The target was malonate decarboxylase holo-ACP synthase from Acinetobacter.

Target sequence: PEELTHVDLQQFEHLAERLQSISSIMKNFSGCWGYTGSFGFELATGIKTVTQHSDIDLLIRAEQPFAKTQAIELLENFQQAGLNVDIQLQLPQGGLALKEWAGKSGNVLLKRSDGAVLVDNPWT

Starting binder sequence: NLYFVIEIDGKPIFVFFDESELSSVEEIIEKNNLDIEEVKEEVRKRIKESRSKALKKLLEFLDKLQ

Computed backbone of the complex, before any changes:
């Protein structure tokens, strides 16, 4: 139902290399992903809030379980590219940092509107 | 889950809003010392261009911050 809006990348010259790298890394990702946070706000409003030194926030919609090995690989790709991005998985039950899901802990912090909960399987 | 879709280099890219993302908007406005009325004006312009339901909800939220 949302209409597609074309965005002119010329207004983001200060981010151009990072945006190209993000697009390249995410090129083969088949799921729903996008921008959120300050850059999402900038895309929505046109008001500049992101500088060359700002983190870029990504969100991946994870309606179905997202494999830990996939999370590790994705983080490695961003690290090898020298990118500091903040990536959140959006699950039906809440938000989960990609870095936390990729970690070695058996439990992860699921961020919900009513508070944070420590869980072992955030999809159940 | 509230979102809209933009096109970058011929690919659909999502921009996400939901209730938690709207509280993040308040923080962004405060952190960047933005004028809410100027933000609302820019959103109104973009609503005219795209007719986005997500942007209309953002404007409703901004109206409540006053």

All structures and binding changes described here were predicted by computation, and none was observed experimentally.

## Trial 1: I8L

Binder I8, in the first strand, packed against target L9. The I8L mutation was predicted to leave affinity essentially intact, and the starting design was kept. Leucine touched target V7 as well as L9, suggesting that either aliphatic shape suited this hydrophobic patch.

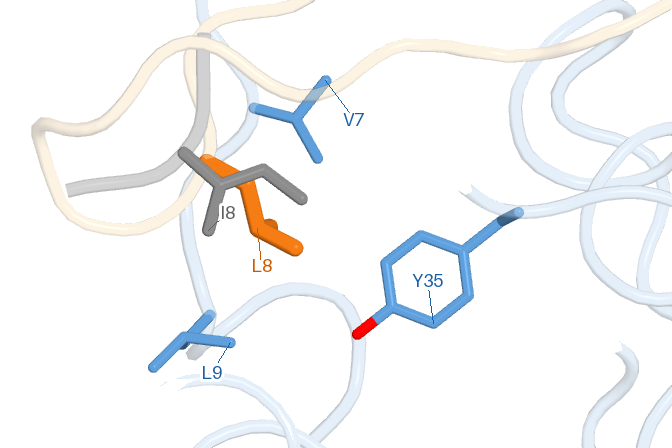
I8L beside target V7, L9 and Y35, with the old side chain gray, the new one orange and target residues blue. These views use one predicted model apiece and draw its polar contacts as dashes; the description keeps to bonds found in a majority of the models.

## Trial 2: E7N

Binder E7, in the first strand, touched target L4, hydrogen-bonded to H6 and paired its backbone with T5 and V7. Relative to the best design so far, E7N was predicted to bind about the same and was not kept. Asparagine rested against target H6, losing that hydrogen bond and the L4 contact. The backbone pairing survived and probably mattered more.

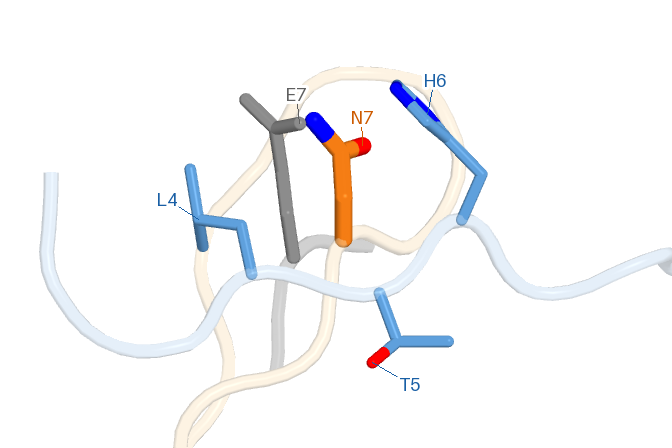
E7N beside target L4, T5 and H6.

## Trial 3: K11D

Binder K11, in the second strand, only grazed target K27. For the K11D variant, predicted binding strength held steady, and the mutation was dropped. Aspartate made no lasting target contact, which may explain why reversing the charge did so little.

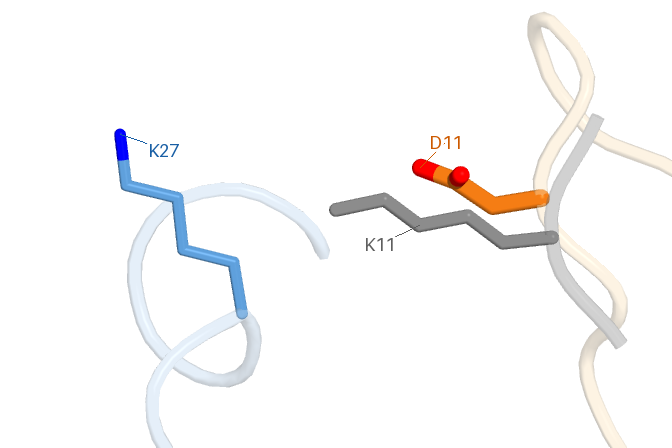
K11D near target K27.

## Trial 4: I6F

Binder I6, in the first strand, lay against target V7 and L43. The I6F mutation had little effect on predicted affinity and was not adopted. The ring kept both contacts and added target T5, while a few contacts elsewhere shifted. The site apparently accepted a larger hydrophobic group without rewarding it.

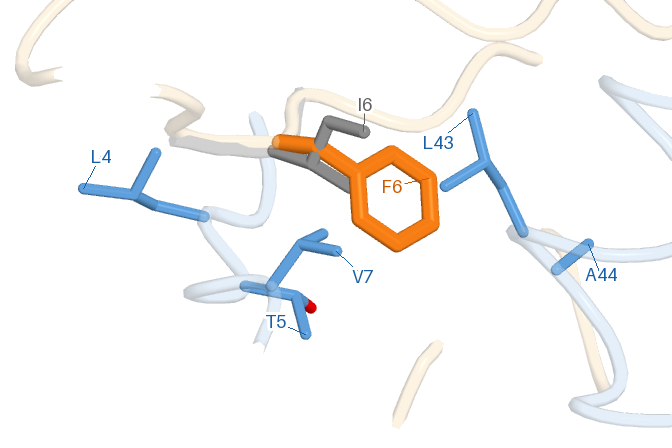
I6F among target L4, T5, V7, L43 and A44.

## Trial 5: F4G+E21V+S52G

Binder F4 packed against target E2 and A44, helical E21 hydrogen-bonded to target T36, and loop residue S52 brushed target E2. Compared with the best design so far, F4G+E21V+S52G was expected to bind worse and was discarded. Both glycines merely skimmed target E3, and valine scarcely reached T36. Lost aromatic packing, the missing hydrogen bond and a more flexible backbone could each have contributed.

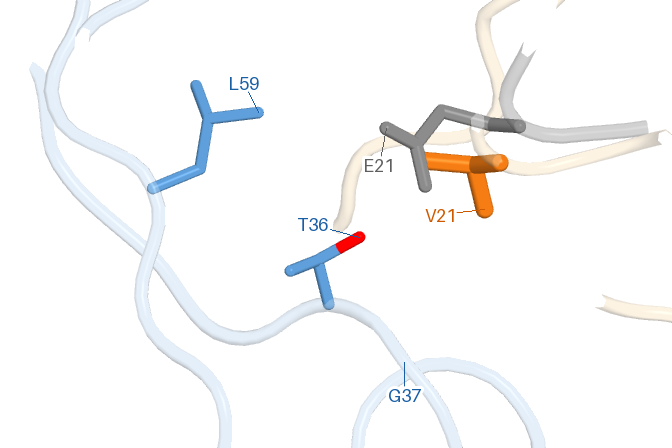
E21V near target T36, G37 and L59.

## Trial 6: R46K

Binder R46, in the second helix, touched target T45 and hydrogen-bonded to the backbone of L43 and T45. For R46K, computed binding strength was about unchanged, so arginine stayed. Lysine lost those bonds and packed against target A44. The bonds thus seemed dispensable, at least with another long, positive side chain in place.

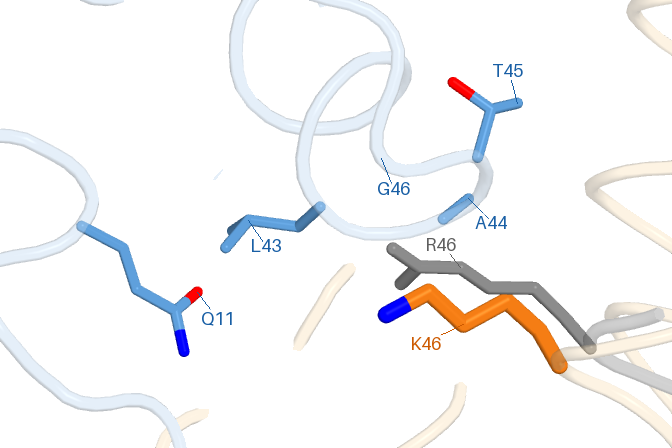
R46K near target Q11, L43, A44, T45 and G46.

## Trial 7: E7Q+E21K+I28L+E42D

Binder E7 lay along target L4 through V7, and E21 bonded to target T36. In the binder's helices, I28 contacted target S38, F41 and T49, and E42 touched target I47. The four mutations severely compromised predicted affinity and were rejected. No reliable bound arrangement emerged, so there were no contacts to explain the loss or single out a mutation.

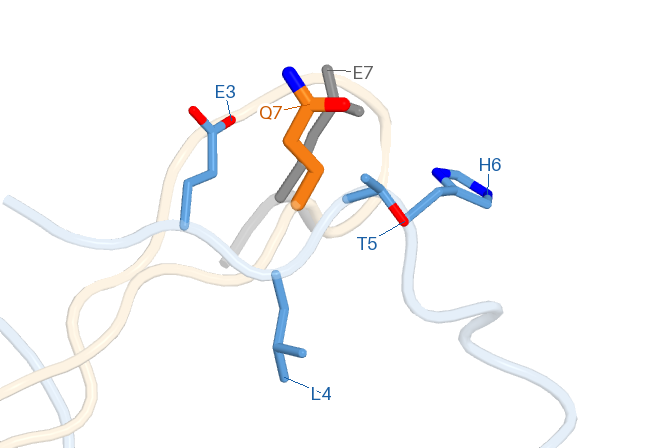
E7Q near target E3, L4, T5 and H6.

## Trial 8: N1S+F14R+N32H

Binder N1 lightly touched target R61, E63 and Q90, and N32 rested on target T49. Binder F14, in the second strand, packed against target C32 and W33 and paired its backbone with W33 and Y35. Relative to the best design so far, this variant was predicted to bind better, and all three mutations were carried forward.

Serine hydrogen-bonded to target Q90, and histidine stayed on T49. Arginine retained the packing and the Y35 pairing, bonded to the W33 backbone and formed a salt bridge with target E2. Its long stem may have replaced the ring while its tip added a charged contact, though no mutation was tested alone.

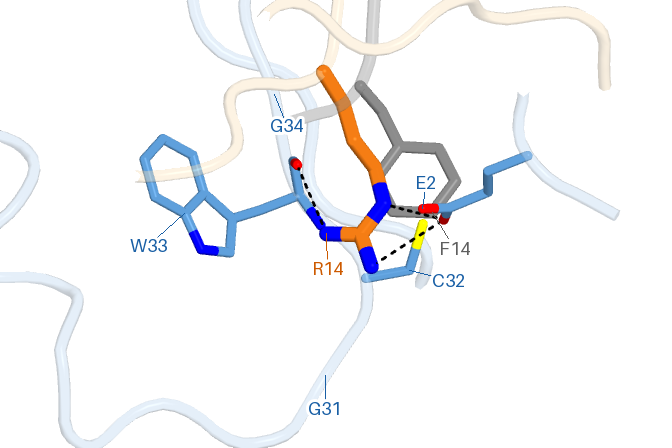
F14R among target E2, G31, C32, W33 and G34.

## Trial 9: Y3M+E21D+R46Y+R51H

Binder Y3 touched target E2, E21 rested on T36, R46 bonded to the backbone of L43 and A44, and R51 grazed E3. For this variant, modelled binding strength fell sharply, and it was discarded. Methionine and histidine made only glancing contacts, and aspartate made no steady one. Tyrosine lay against target T5, V7 and A44, while binder V5 lost its backbone pairing with T5. The bulky ring may have disturbed the neighboring strand.

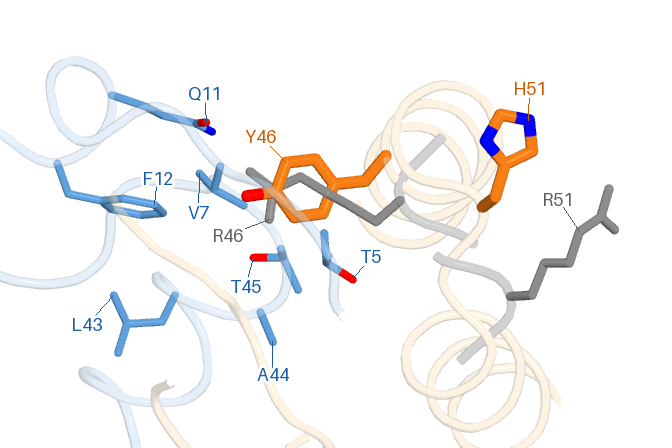
R46Y and R51H, with target T5, V7, Q11, F12, L43, A44 and T45.

## Trial 10: V5T

Binder V5, in the first strand, packed against target E2 and L4 and paired its backbone with E3 and T5. The V5T mutation boosted predicted affinity and joined the best design so far. Threonine kept only the target L4 contact, while binder S50 exchanged a hydrogen bond to target T5 for a backbone bond to E3. A polar residue of valine's shape may have suited this acidic stretch, but the contacts did not clearly explain the gain.

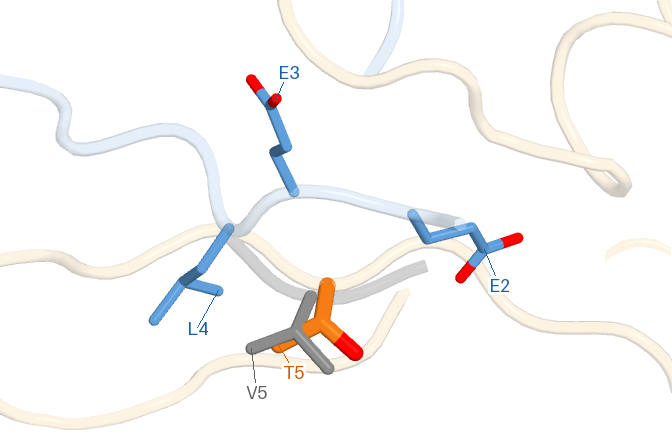
V5T beside target E2, E3 and L4.

## Trial 11: I6N+E21N+V43A

Binder I6 packed against target V7 and L43, E21 touched T36, and V43 brushed T45. Compared with the best design so far, I6N+E21N+V43A was expected to bind far worse and was rejected. Binder N6 hydrogen-bonded to target T5 and the L43 backbone, N21 bonded to T36, and A43 had no steady contact. The new bonds may not have repaid the cost of placing an amide in a hydrophobic site.

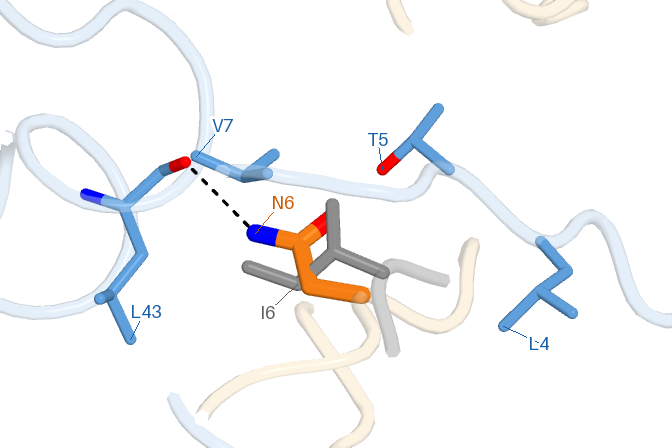
I6N among target L4, T5, V7 and L43.

## Trial 12: F17L+D18E+I28S

In the loop after the binder's second strand, F17 touched target A44 and D18 grazed Q90. Binder I28 covered target S38, F41 and T49. For this variant, predicted binding strength declined, and the mutations were dropped. Leucine lost target A44 and serine kept only F41. The reduced packing probably outweighed glutamate's new hydrogen bond to target Q90.

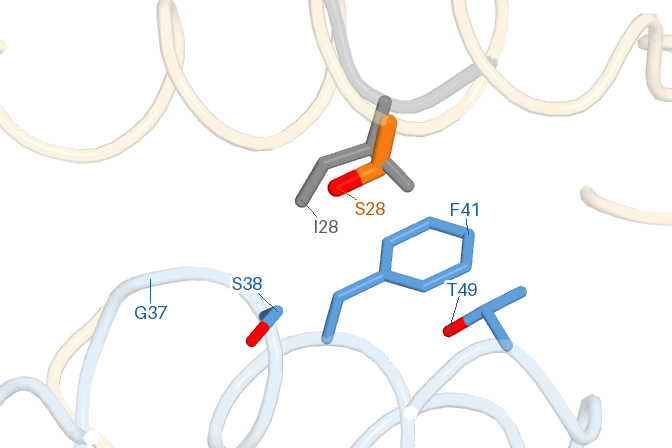
I28S beside target G37, S38, F41 and T49.

## Trial 13: S1T+I6Y+R46M+R51K

Binder S1 bonded to target Q90, I6 packed against V7 and L43, R46 bonded to the L43 and A44 backbone, and R51 skimmed P1 through E3. The mutations greatly reduced predicted affinity and were not kept. Threonine retained the target Q90 bond, lysine grazed E3, and methionine touched T45 without arginine's bonds. Tyrosine packed much as phenylalanine had in trial 4 and also bonded to the target L43 backbone. Burying its hydroxyl or removing the charge at binder position 46 may have been costly.

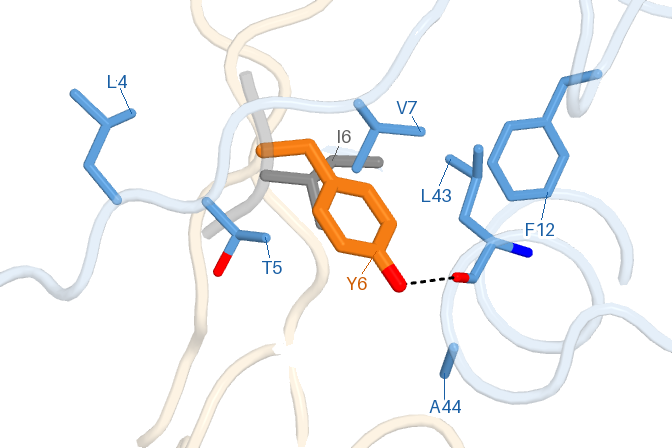
I6Y among target L4, T5, V7, F12, L43 and A44.

## Trial 14: S1K+Y3S+V39I+E49K

Binder S1 bonded to target Q90 and V39 packed against F41 and I47. Binder Y3 brushed target C32 and R61, while E49 brushed E3 and T5. Relative to the best design so far, the variant was predicted to bind worse and was set aside. Binder K1 lay against target L59 and Q90, S3 bonded to E2, I39 kept valine's contacts, and K49 had no steady partner. Hydrogen bonds from binder S1, R46 and S50 were lost, but others formed, leaving the cause unclear.

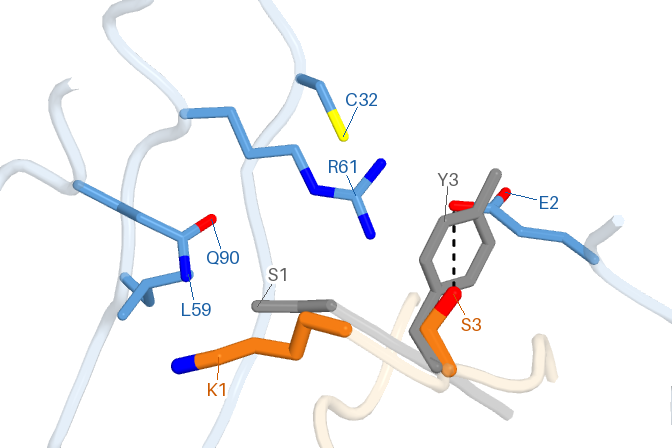
S1K and Y3S, with target E2, C32, L59, R61 and Q90.

## Trial 15: E21H+V25F+L34V+E49Q

Binder E21 touched target T36, V25 sat on F41, loop residue L34 contacted F41 and I47, and E49 grazed E3 and T5. For this variant, computed binding strength shrank, and it was not adopted. Histidine stayed on target T36, phenylalanine covered G40 and F41, valine kept only I47, and glutamine touched T5. Binder F17 lost target A44, perhaps because the larger ring at position 25 shifted nearby packing.

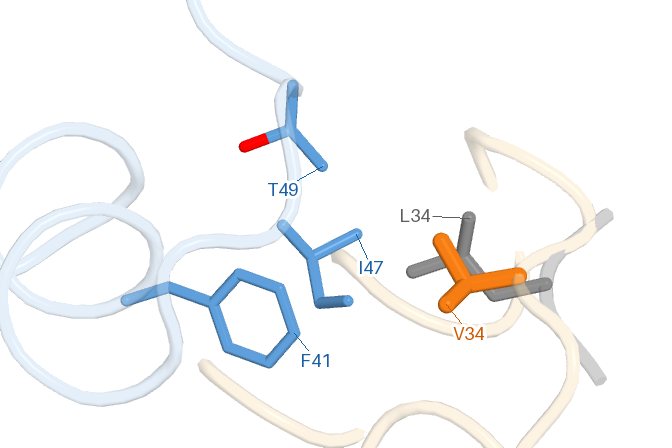
L34V near target F41, I47 and T49.

## Trial 16: E7F+R46K+S50N

Binder E7 touched target L4 and H6, bonded to H6 and paired with T5 and V7. Binder R46 bonded to the backbone of target L43 and A44, and S50 to that of E3. The mutations largely spared predicted affinity and were not carried forward. Phenylalanine kept the packing and pairing, lysine again touched target A44, and asparagine lost the E3 bond. As in trials 2 and 6, the side-chain hydrogen bonds seemed replaceable.

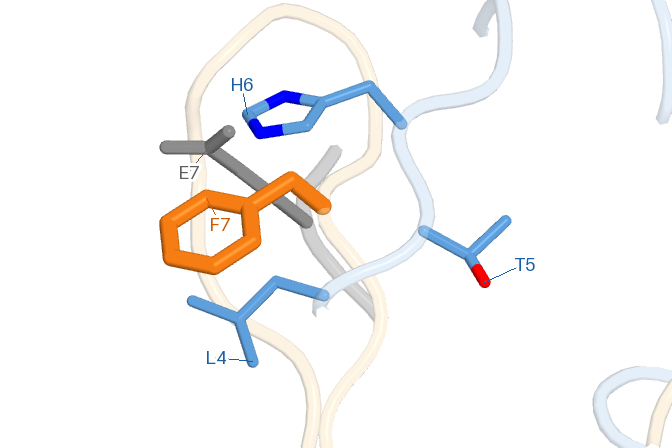
E7F beside target L4, T5 and H6.

## Trial 17: E7A+I13Q+R46A

Binder E7 lay along target L4 through V7, second-strand I13 packed against Y35, and R46 bonded to the L43 and A44 backbone. Compared with the best design so far, E7A+I13Q+R46A was expected to bind far worse and was discarded. Binder A7 kept the packing and pairing but lost the target H6 bond, Q13 touched W33 and Y35, and A46 hardly reached A44. Losing the long, positive side chain or placing an amide against aromatic residues could have been responsible.

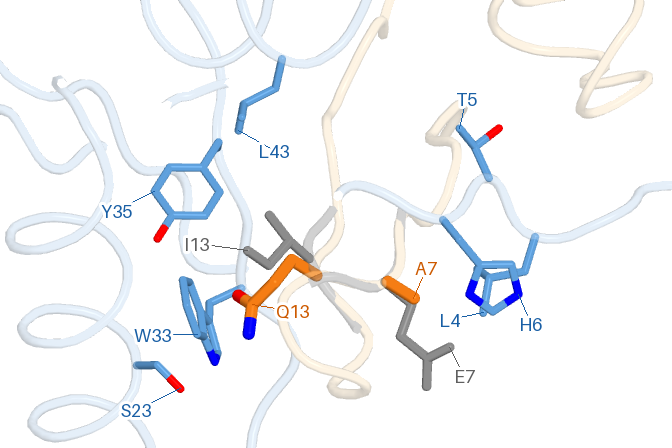
E7A and I13Q, with target L4, T5, H6, S23, W33, Y35 and L43.

## Trial 18: E7D+K11M+L34V+E49Q

Binder E7 contacted target L4 through V7, and K11 had no steady partner. Binder L34 packed against target F41 and I47, and E49 grazed E3 and T5. For this variant, predicted binding strength grew, and all four mutations were kept.

Aspartate preserved glutamate's contacts, valine kept only target I47, and glutamine remained peripheral. Methionine packed against target L19, Q20 and S23, and binder D9 gained hydrogen bonds to the backbone of target V7 and L9. L34V+E49Q had also appeared in the unsuccessful trial 15, so methionine's new packing and the longer strand pairing were plausible, though unisolated, explanations.

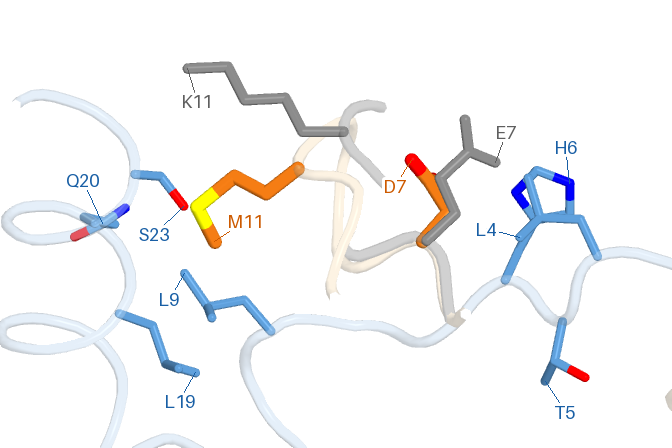
E7D and K11M, with target L4, T5, H6, L9, L19, Q20 and S23.

## The final design

The best design overall carried N1S+V5T+E7D+K11M+F14R+N32H+L34V+E49Q. It was predicted to bind far better than the starting design, with a confidently modelled interface.

Final binder sequence: SLYFTIDIDGMPIRVFFDESELSSVEEIIEKHNVDIEEVKEEVRKRIKQSRSKALKKLLEFLDKLQ

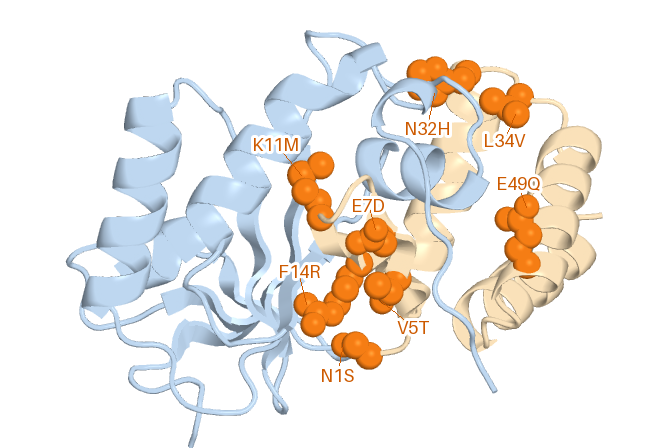
The final complex, with the target pale blue, the binder pale orange and side chains that differ from the start as orange spheres.

## What the target wants

The predictions favored two binder strands paired with the target backbone: positions 7 and 9 with target T5 and V7, and positions 14 and 16 with target Y35. Position 7 tolerated varied side chains, and threonine at position 5 was the only improvement isolated.

Hydrophobic packing surrounded these strands. Binder I6 and V15 met target L43, I8 met L9 and F12, I13 met Y35, F4 and F17 met A44, and F16 covered C32 through G34 and L59. Binder V25, I28, I29, V34 and V39 covered the patch around target F41 and I47. Methionine at binder position 11 and arginine at 14 arrived in favored combinations, although arginine's salt bridge was absent from the final model.

The predictions also favored a long, positive residue at binder position 46, near target A44 and T45. Every variant that replaced binder E21, put a polar group at position 6 or 13, or shrank F4, F17 or I28 was predicted to bind worse. Those changes always came with others, so they are combinations to avoid rather than established individual penalties.